Side-Chain Replacements in a Minibinder Against an Enhancer of Rudimentary-Domain Protein

The target is an enhancer of rudimentary-domain-containing protein from Mucorales.

Target sequence: MTVHTILLTQKDQSPASRTYFDYETIASAMDNIAGLYEQKLQQENPRLGEIQYRAEDLFHFIDSHKEFVALVFDPSSSNYRPRDKEWIKQSLLRHFSNARSDPPQPRQQHQQQRSRGGGGYHRQSRRW

Starting binder: NFFANLLKFTGDEKEAYKHVFSILEPFAAIQAAGYKISKPDKKNLRRMAWKLKENGHPEVYAELREKYKDLLQ

Co-folded model of the target and the binder:
């Protein structure tokens, strides 16, 4: 089911750090939120092959942002509902608990990295 | 693609109008909040509005262009 989701992020106090992403489903949004953190880990640790992290590490990454909000389409009202960091964290827990996060997840890495080089050679793993 | 699916009309003018407004509104709101809407997304939003004119709804198109003129420029 398509539930269009717009993710609004601002890394720091500078307005220049504002950006958004949109996804066709909540599940895709959750995969890509984890992908944002995994990209940061890869960029900060380029000589490591695979970096394991905990849900708490991803949650700290989210909390470090000045803004981190999801606008989630509600088909019953045809409106987008804003969802805060706490809603997003609970959705991540639910999403990855059901999917049993296992490294590697090729679809997630290939698709999320296409605009930044798209290589499938770097993998991160979730310990949730 | 989400944008392409939203442009699919089922023949009900009221529902088509509602669908286009439902996507334009959040993008207008986030632009007003200071987010820069990407050039590809602006092009897609303009195309969605234009599809209303192409599908026989020029008055709805004109209304959307006026209401969302800052977004659709």
């Amino acid at each position: 089911m398509t539930v269009h989701t717009i993710l609004l992020t601002q890394k720091d106090q500078s307005p220049a750090s504002r950006t958004y992403f949109d996804y066709e489903t909540i599940a895709s949004a959750m995969d890509n939120i984890a992908g944002l953190y995994e990209q940061k880990l890869q960029q900060e640790n380029p000589r490591l092959g695979e970096i394991q992290y905990r849900a708490e590490d991803l949650f700290h990454f989210i909390d470090s942002h000045k803004e981190f909000v999801a606008l989630v389409f509600d088909p019953s009202s045809s409106n987008y509902r804003p969802r805060d960091k706490e809603w997003i964290k609970q959705s991540l827990l639910r999403h990855f608990s059901n999917a049993r996060s296992d490294p590697p997840q090729p679809r997630q890495q290939h698709q999320q990295q296409r605009s930044r080089g798209g290589g499938g050679y770097h993998r991160q793993s979730r310990r949730w | 693609n989400f944008f392409a699916n939203l442009l699919k009309f089922t023949g009900d003018e009221k529902e088509a109008y509602k669908h286009v407004f439902s996507i334009l509104e959040p993008f207008a709101a986030i632009q007003a909040a200071g987010y820069k809407i990407s050039k590809p997304d602006k092009k897609n939003l303009r195309r969605m509005a234009w599809k209303l004119k192409e599908n026989g709804h020029p008055e709805v198109y004109a209304e959307l262009r006026e209401k969302y003129k800052d977004l659709l420029q």

All structures and binding outcomes here are computed predictions, and none has been measured.

Problem 1. Would S22->A + I30->V hurt the binder's predicted hold on the target?

Solution. Yes, it is predicted to hurt. Binder S22 rests against target S78, whereas alanine only grazes that area. Binder I30 reaches target L8 and Y20, and the shorter valine keeps only L8. Both replacements trim side chains, which probably thins the interface. The starting binder remains the parent sequence, the best so far and the basis for the next trial.

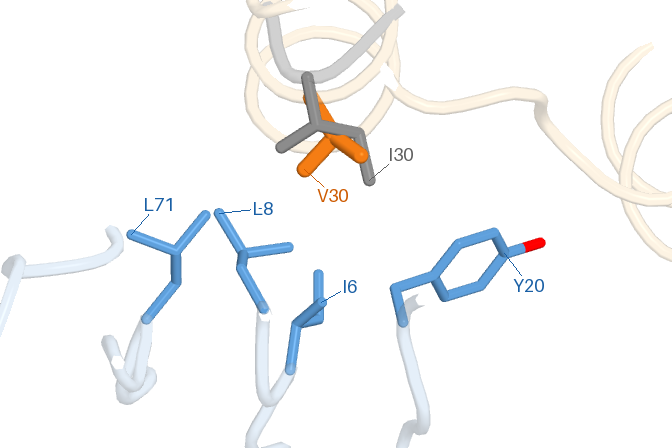
I30->V near target I6, L8, Y20 and L71, with the old side chain gray, the new one orange and target residues blue. Here and below, any dashes link polar atoms that lie close in one sampled model; the description keeps to bonds found in a majority of the models.

Problem 2. Would the N1->S + K18->E + A29->M variant outcompete the parent sequence for the target?

Solution. No, it is predicted to lose by a wide margin. Binder K18 lies against target S78, which glutamate hardly reaches, and binder P26 loses target I6. Position 1 only brushes target E24 either way, and position 29 has no lasting contact. The charge reversal may matter, but these small contact changes do not explain so large a loss.

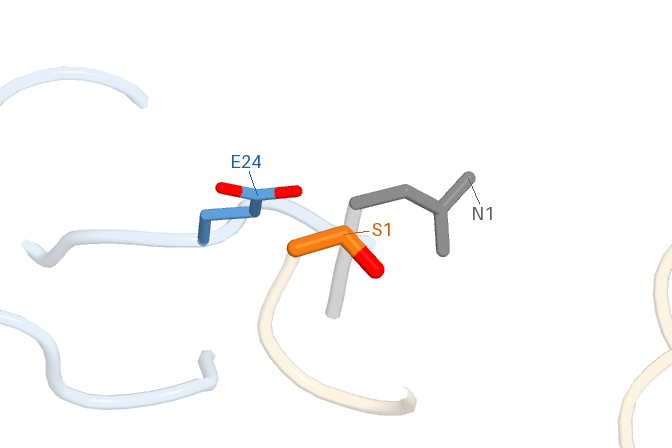
N1->S beside target E24.

Problem 3. What is the predicted verdict on N1->K + F2->S?

Solution. Very unfavourable, with much weaker binding expected. Binder F2 lays its ring against target T2, H4 and E24, and its backbone hydrogen-bonds to E24. Serine touches target Y23 and E24 but gives up the rest, while lysine at position 1 merely skims E24. Losing the ring is a plausible cause, and new contacts from binder N5 and L6 do not compensate.

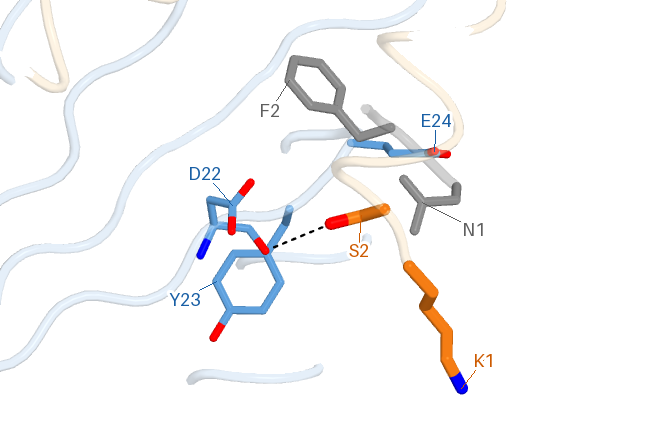
F2->S and N1->K near target D22, Y23 and E24, with the old binder laid onto the new pose.

Problem 4. In the computational model, does N5->R + P26->A + I30->V tighten or loosen the complex?

Solution. It tightens the modelled complex. Binder N5 has no lasting partner, but arginine, long and positive, forms a salt bridge with target E24. Alanine at 26 keeps target Y80 and lets go of I6, and valine at 30 again keeps only L8. Along the same helix, binder H19 gains target F73, and S22 now hydrogen-bonds to the backbone of target S78 and leans on Y80, although binder A33 loses its backbone bond to target R18.

The salt bridge is an appealing explanation, but no replacement is tested alone. Notice that I30->V has now appeared in both a loss and a gain. This variant becomes the parent sequence.

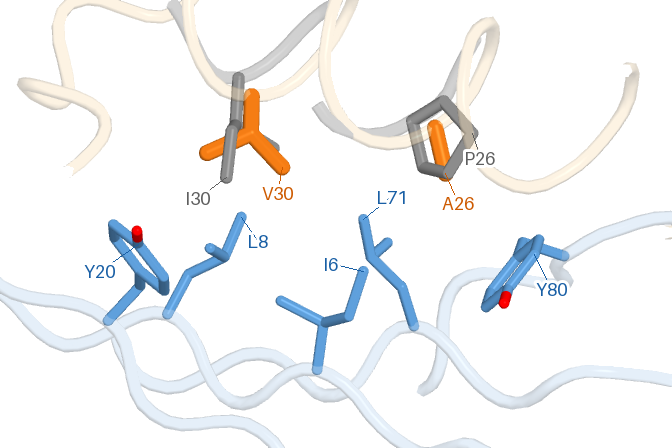
I30->V and P26->A among target I6, L8, Y20, L71 and Y80.

Problem 5. Is the S22->E + I23->Y variant predicted to be a stronger or weaker binder than the parent sequence?

Solution. Much weaker, by prediction. Glutamate at 22 still touches target S78 but lacks serine's backbone hydrogen bond there and its contact with Y80. Tyrosine at 23 meets target H4, as isoleucine does, and binder F2 loses its bond to target E24. A short hydroxyl side chain may simply fit position 22 better.

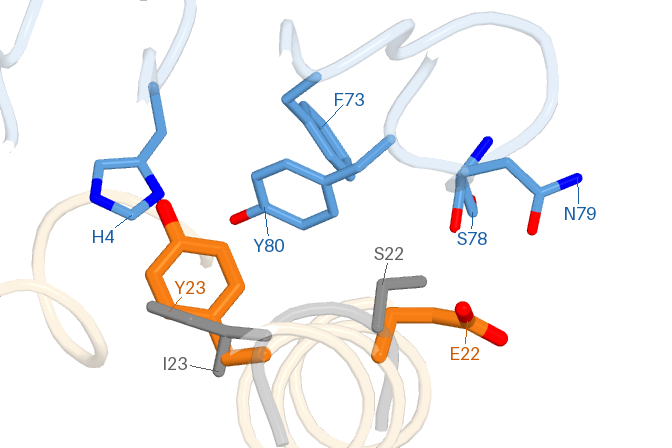
S22->E and I23->Y near target H4, F73, S78, N79 and Y80.

Problem 6. If we swap in N1->S + F9->M + K36->I, is the binder expected to hold the target any differently?

Solution. Not really; the prediction is about the same. Binder position 1 gives up a backbone hydrogen bond to target E24, position 9 has no lasting contact, and position 36 only skims target Y20 either way. These loop positions seem peripheral, and the parent sequence stays.

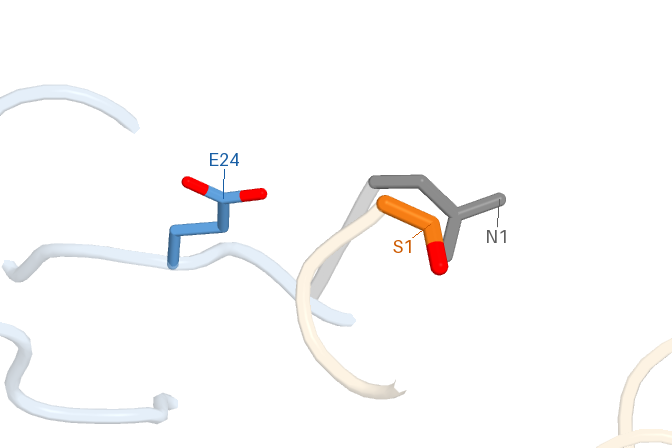
N1->S next to target E24.

Problem 7. Would V30->F + K36->I + I37->E hurt predicted binding?

Solution. Yes, severely in the model, which finds no reliable complex, so new contacts cannot be read. In the parent sequence, binder V30 sits against target L8 and I37 against target Y20. Phenylalanine may crowd the first site, and glutamate would bring charge to a hydrophobic contact. K36->I, tolerated in trial 6, is the least likely cause.

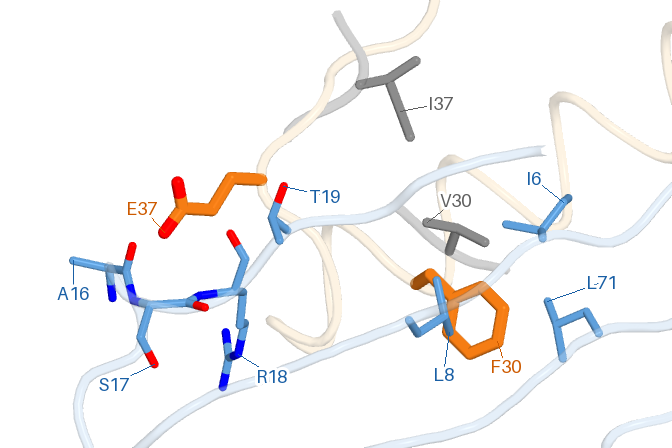
V30->F and I37->E laid onto the earlier pose, near target I6, L8, R18, T19 and L71.

Problem 8. Would F2->Y + I37->M outcompete the parent sequence?

Solution. No, it is predicted to lose. Tyrosine at binder position 2 keeps target H4 and E24 but loses T2 and the backbone bond to E24. Methionine at 37 still meets target Y20, yet neighbouring binder S38 loses a hydrogen bond to that residue. Even conservative replacements can apparently disturb nearby hydrogen bonds.

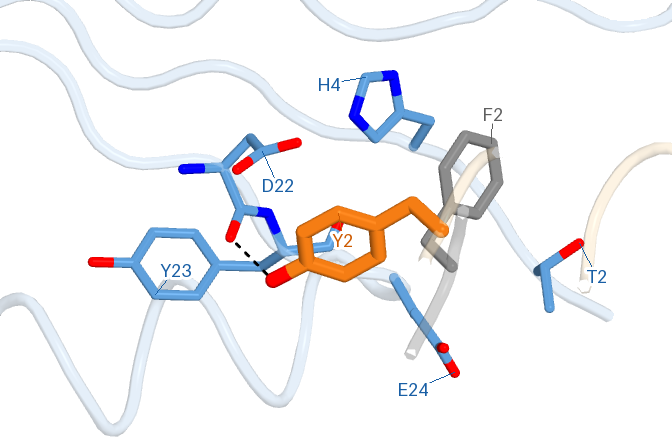
F2->Y near target T2, H4, D22, Y23 and E24.

Problem 9. What is the model's verdict on N1->A + S22->T + D41->Q?

Solution. Strongly unfavourable for predicted binding, with no dependable placement on the target. Binder D41 sits near the like-charged target D22, so a neutral glutamine looks sensible. But D41 also hydrogen-bonds to target Y20, which a longer side chain may not manage. Threonine's extra methyl could also upset binder S22's bond to the target S78 backbone. We cannot separate these effects from the change at position 1.

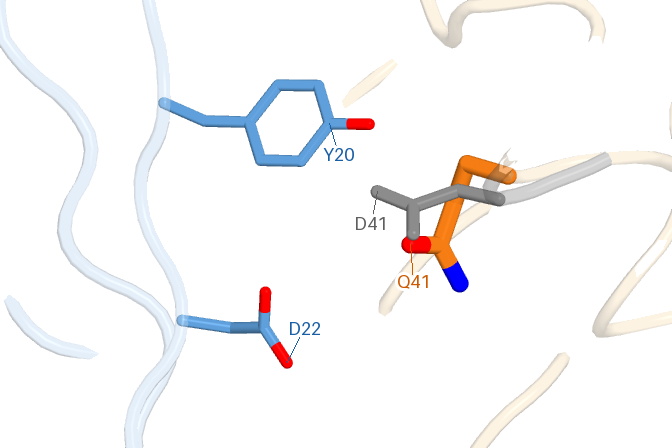
D41->Q laid onto the earlier pose, beside target Y20 and D22.

Problem 10. Does N1->R + F2->L + A26->D tighten or loosen the modelled complex?

Solution. It loosens it greatly, and no credible arrangement emerges. Binder A26 lies against the ring of target Y80, where an aspartate would probably pay to shed water. Leucine also removes the binder F2 ring from target H4, and position 1 changes beside target E24, so the blame cannot be assigned.

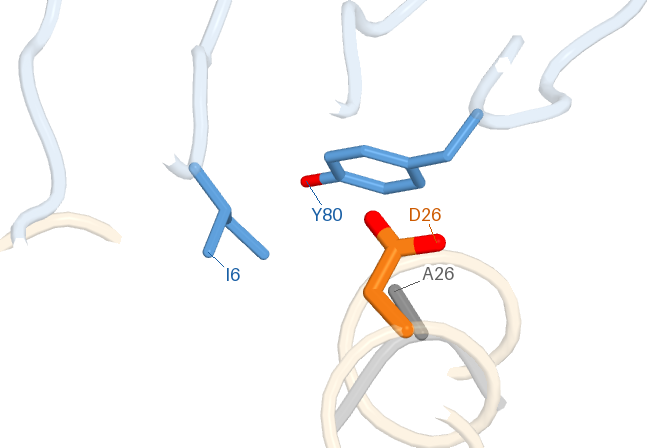
A26->D laid onto the earlier pose, near target I6 and Y80.

Problem 11. Is N1->L + K18->Y + I23->D expected to bind more strongly or more weakly than the parent sequence?

Solution. Far more weakly, in the model. The binder shifts, and none of the new side chains keeps a lasting contact. Binder I23's contact with target H4 disappears, and binder F2 comes away from target T2 and H4, despite gains around binder positions 29 and 30. Putting a charge in place of hydrophobic I23 is one likely contributor.

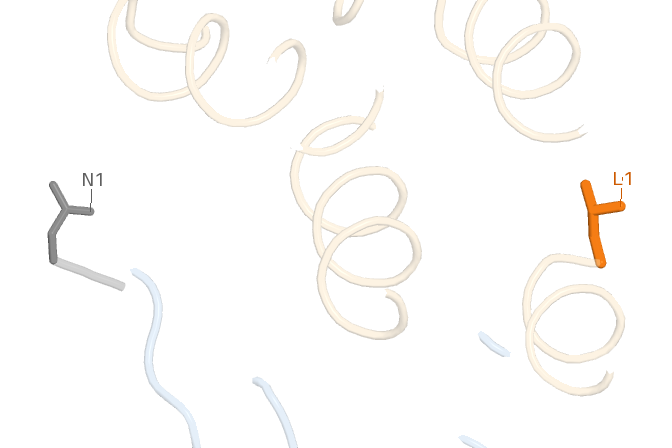
N1->L, with the old binder laid onto the new pose and no target residue close enough to draw.

Problem 12. If we swap in N1->S + I23->L, does the predicted hold change?

Solution. Yes, the binder is predicted to hold on better. Leucine branches farther from the backbone than isoleucine, and binder position 23 moves its contact from target H4 to Y80. Binder H19 gains a hydrogen bond to Y80 too. This seems to outweigh the loss of position 1's backbone bond to target E24, binder F2's contact with target T2, and binder F27's with target H4.

Since N1->S also appears in the neutral trial 6, leucine is the likelier source, though it is not isolated. This variant becomes the parent sequence.

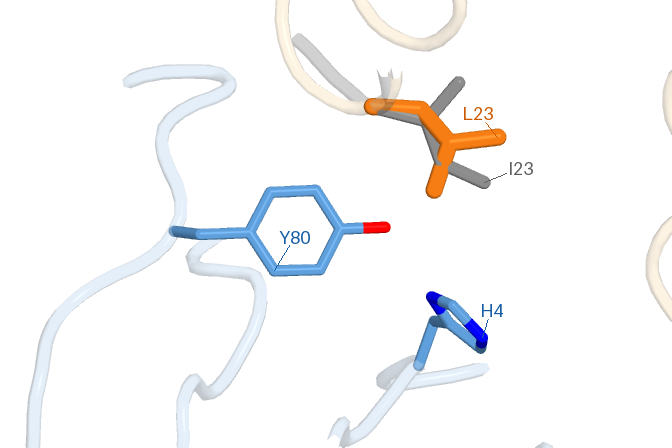
I23->L near target H4 and Y80.

Problem 13. Would R5->F + V30->F + S38->Y hurt how the modelled binder sticks?

Solution. Yes, it is predicted to hurt badly, leaving no trustworthy complex. Phenylalanine cannot make binder R5's salt bridge to target E24, and tyrosine is unlikely to reproduce binder S38's side-chain hydrogen bond to target Y20. As in trial 7, a ring at 30 may crowd target L8.

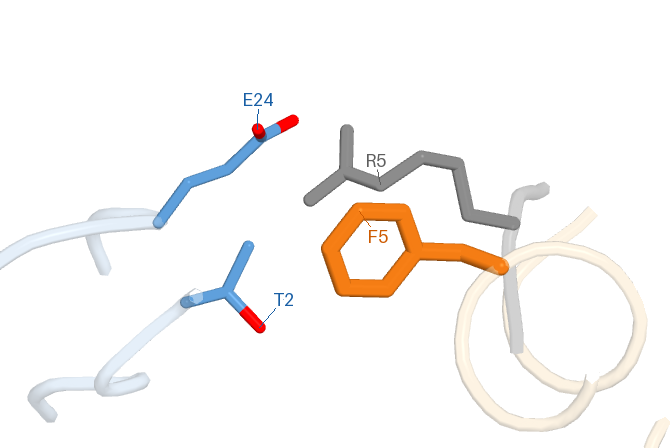
R5->F laid onto the earlier pose, near target T2 and E24.

Problem 14. Would F3->L + D41->P outcompete the parent sequence?

Solution. No, it is predicted to fall far behind, without a settled position on the target. Binder F3 only grazes target D22, though it might support the binder's own fold. Proline at 41 cannot supply aspartate's hydrogen bond to target Y20 and may distort the third helix.

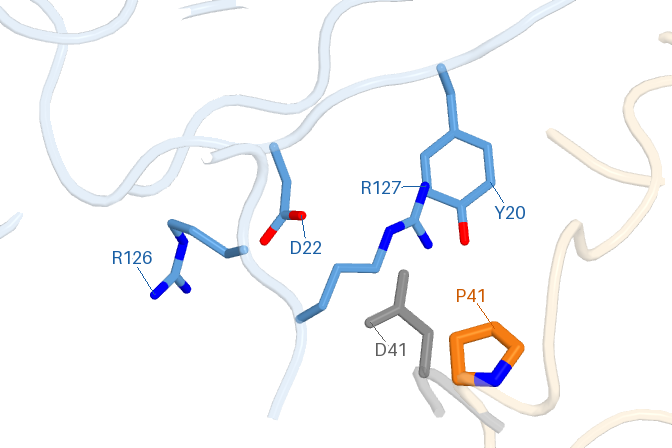
D41->P laid onto the earlier pose, near target Y20, D22, R126 and R127.

Problem 15. What is the computed verdict on E15->S + A26->Y?

Solution. Very unfavourable for predicted binding; the model cannot place the binder reliably. Binder E15 scarcely reaches target S78, so suspicion falls on position 26. Alanine already touches target Y80 there, and a tyrosine probably has no room.

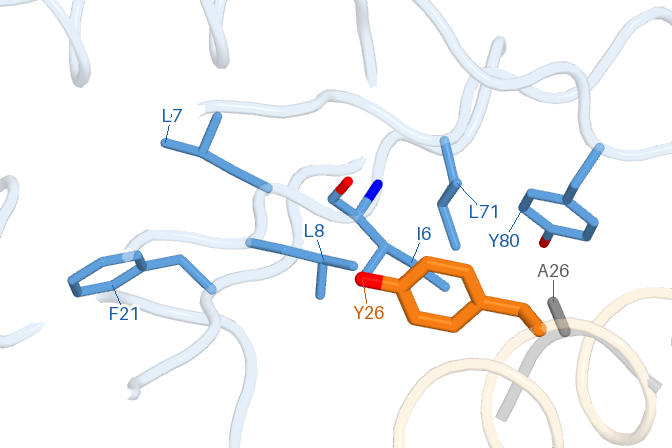
A26->Y laid onto the earlier pose, among target I6, L7, L8, F21, L71 and Y80.

Problem 16. In the model, does A26->F + D41->E tighten or loosen the complex?

Solution. It loosens the modelled complex sharply, again with no convincing arrangement. Phenylalanine lacks tyrosine's hydroxyl, so if position 26 is responsible in both trials, bulk beside target Y80 is the likely trouble. However, glutamate also lengthens the binder side chain that bonds to target Y20.

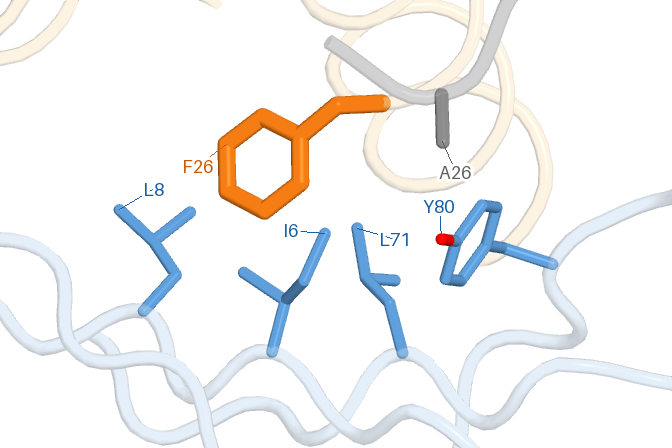
A26->F among target I6, L8, L71 and Y80.

Problem 17. Is F2->M + Y35->W a stronger or weaker binder than the parent sequence in the model?

Solution. Weaker, as predicted there. Tryptophan keeps binder Y35's contacts with target L8, T9, R18 and T19, adds E67, and hydrogen-bonds to the backbone of T9 and T19. Methionine at 2 keeps target H4 but loses E24, backbone bond included. That loss may outweigh the richer contacts at 35, whose separate value remains unknown.

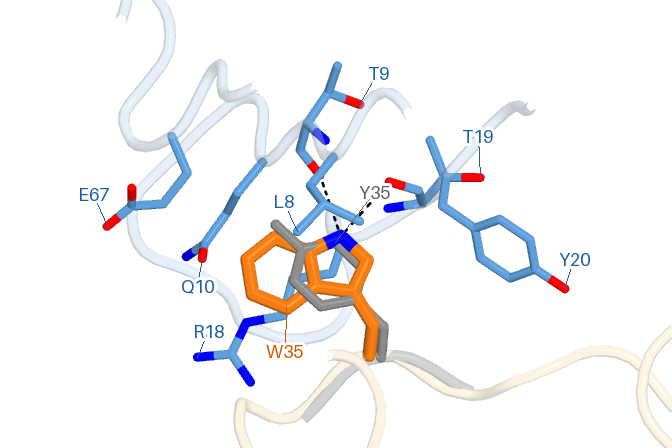
Y35->W among target L8, T9, Q10, R18, T19, Y20 and E67.

Problem 18. If we swap in S1->R + F27->I + D41->E, does the modelled binder hold on differently?

Solution. Yes, it is predicted to lose much of its hold. Binder F27 spans target I6 and Y20, whereas isoleucine hardly reaches I6. Glutamate at 41 loses the hydrogen bond to target Y20 while staying near the negative D22, and arginine at 1 finds no partner. Binder S38 and F2 also lose bonds to target Y20 and E24 respectively. The weakening around Y20 plausibly matters most.

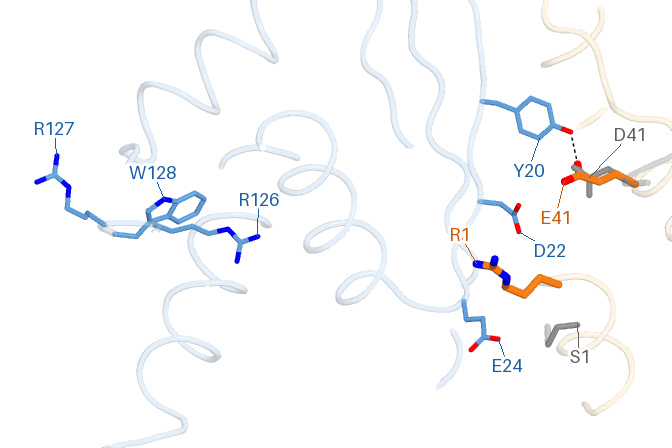
D41->E and S1->R near target Y20, D22, E24, R126, R127 and W128.

The best design overall comes from trial 12 and carries N1->S + N5->R + I23->L + P26->A + I30->V. It is predicted to bind far better than the starting binder, with a confidently modelled interface.

Final binder: SFFARLLKFTGDEKEAYKHVFSLLEAFAAVQAAGYKISKPDKKNLRRMAWKLKENGHPEVYAELREKYKDLLQ

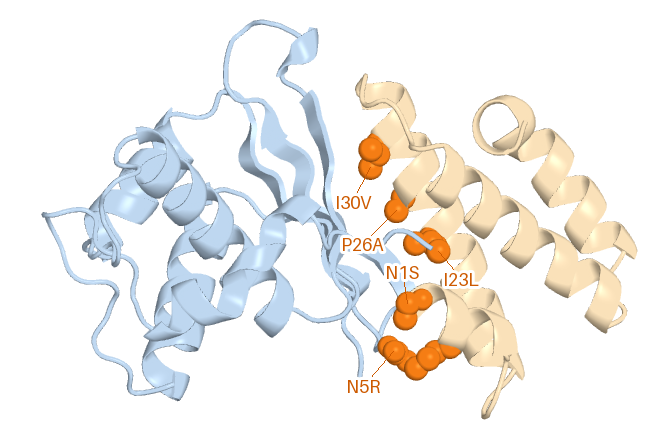
The whole final complex, with the target pale blue, the binder pale orange and side chains that differ from the start as orange spheres.

What does this target want? With the caution that replacements were always tested together, the predictions favor a binder that covers the hydrophobic face of its strands, at target I6, L8, Y20 and Y80. On the binder's second helix, that means a small residue at 26, phenylalanine at 27 and a compact aliphatic residue at 30. Binder H19, S22 and L23 gather around target Y80, with S22 also bonding to the backbone of target S78.

At one end, the predictions favor binder F2 against target H4 and E24, with a positive R5 pairing with E24. At the other, they favor aromatic binder Y35 over target L8, T9, R18 and T19, and hydrophobic I37 with the short, polar S38 and D41 around target Y20. They argue against rings at binder positions 26 and 30, negative charges at 22, 23, 26 and 37, and replacing F2 or D41, even though D41 sits beside a like charge.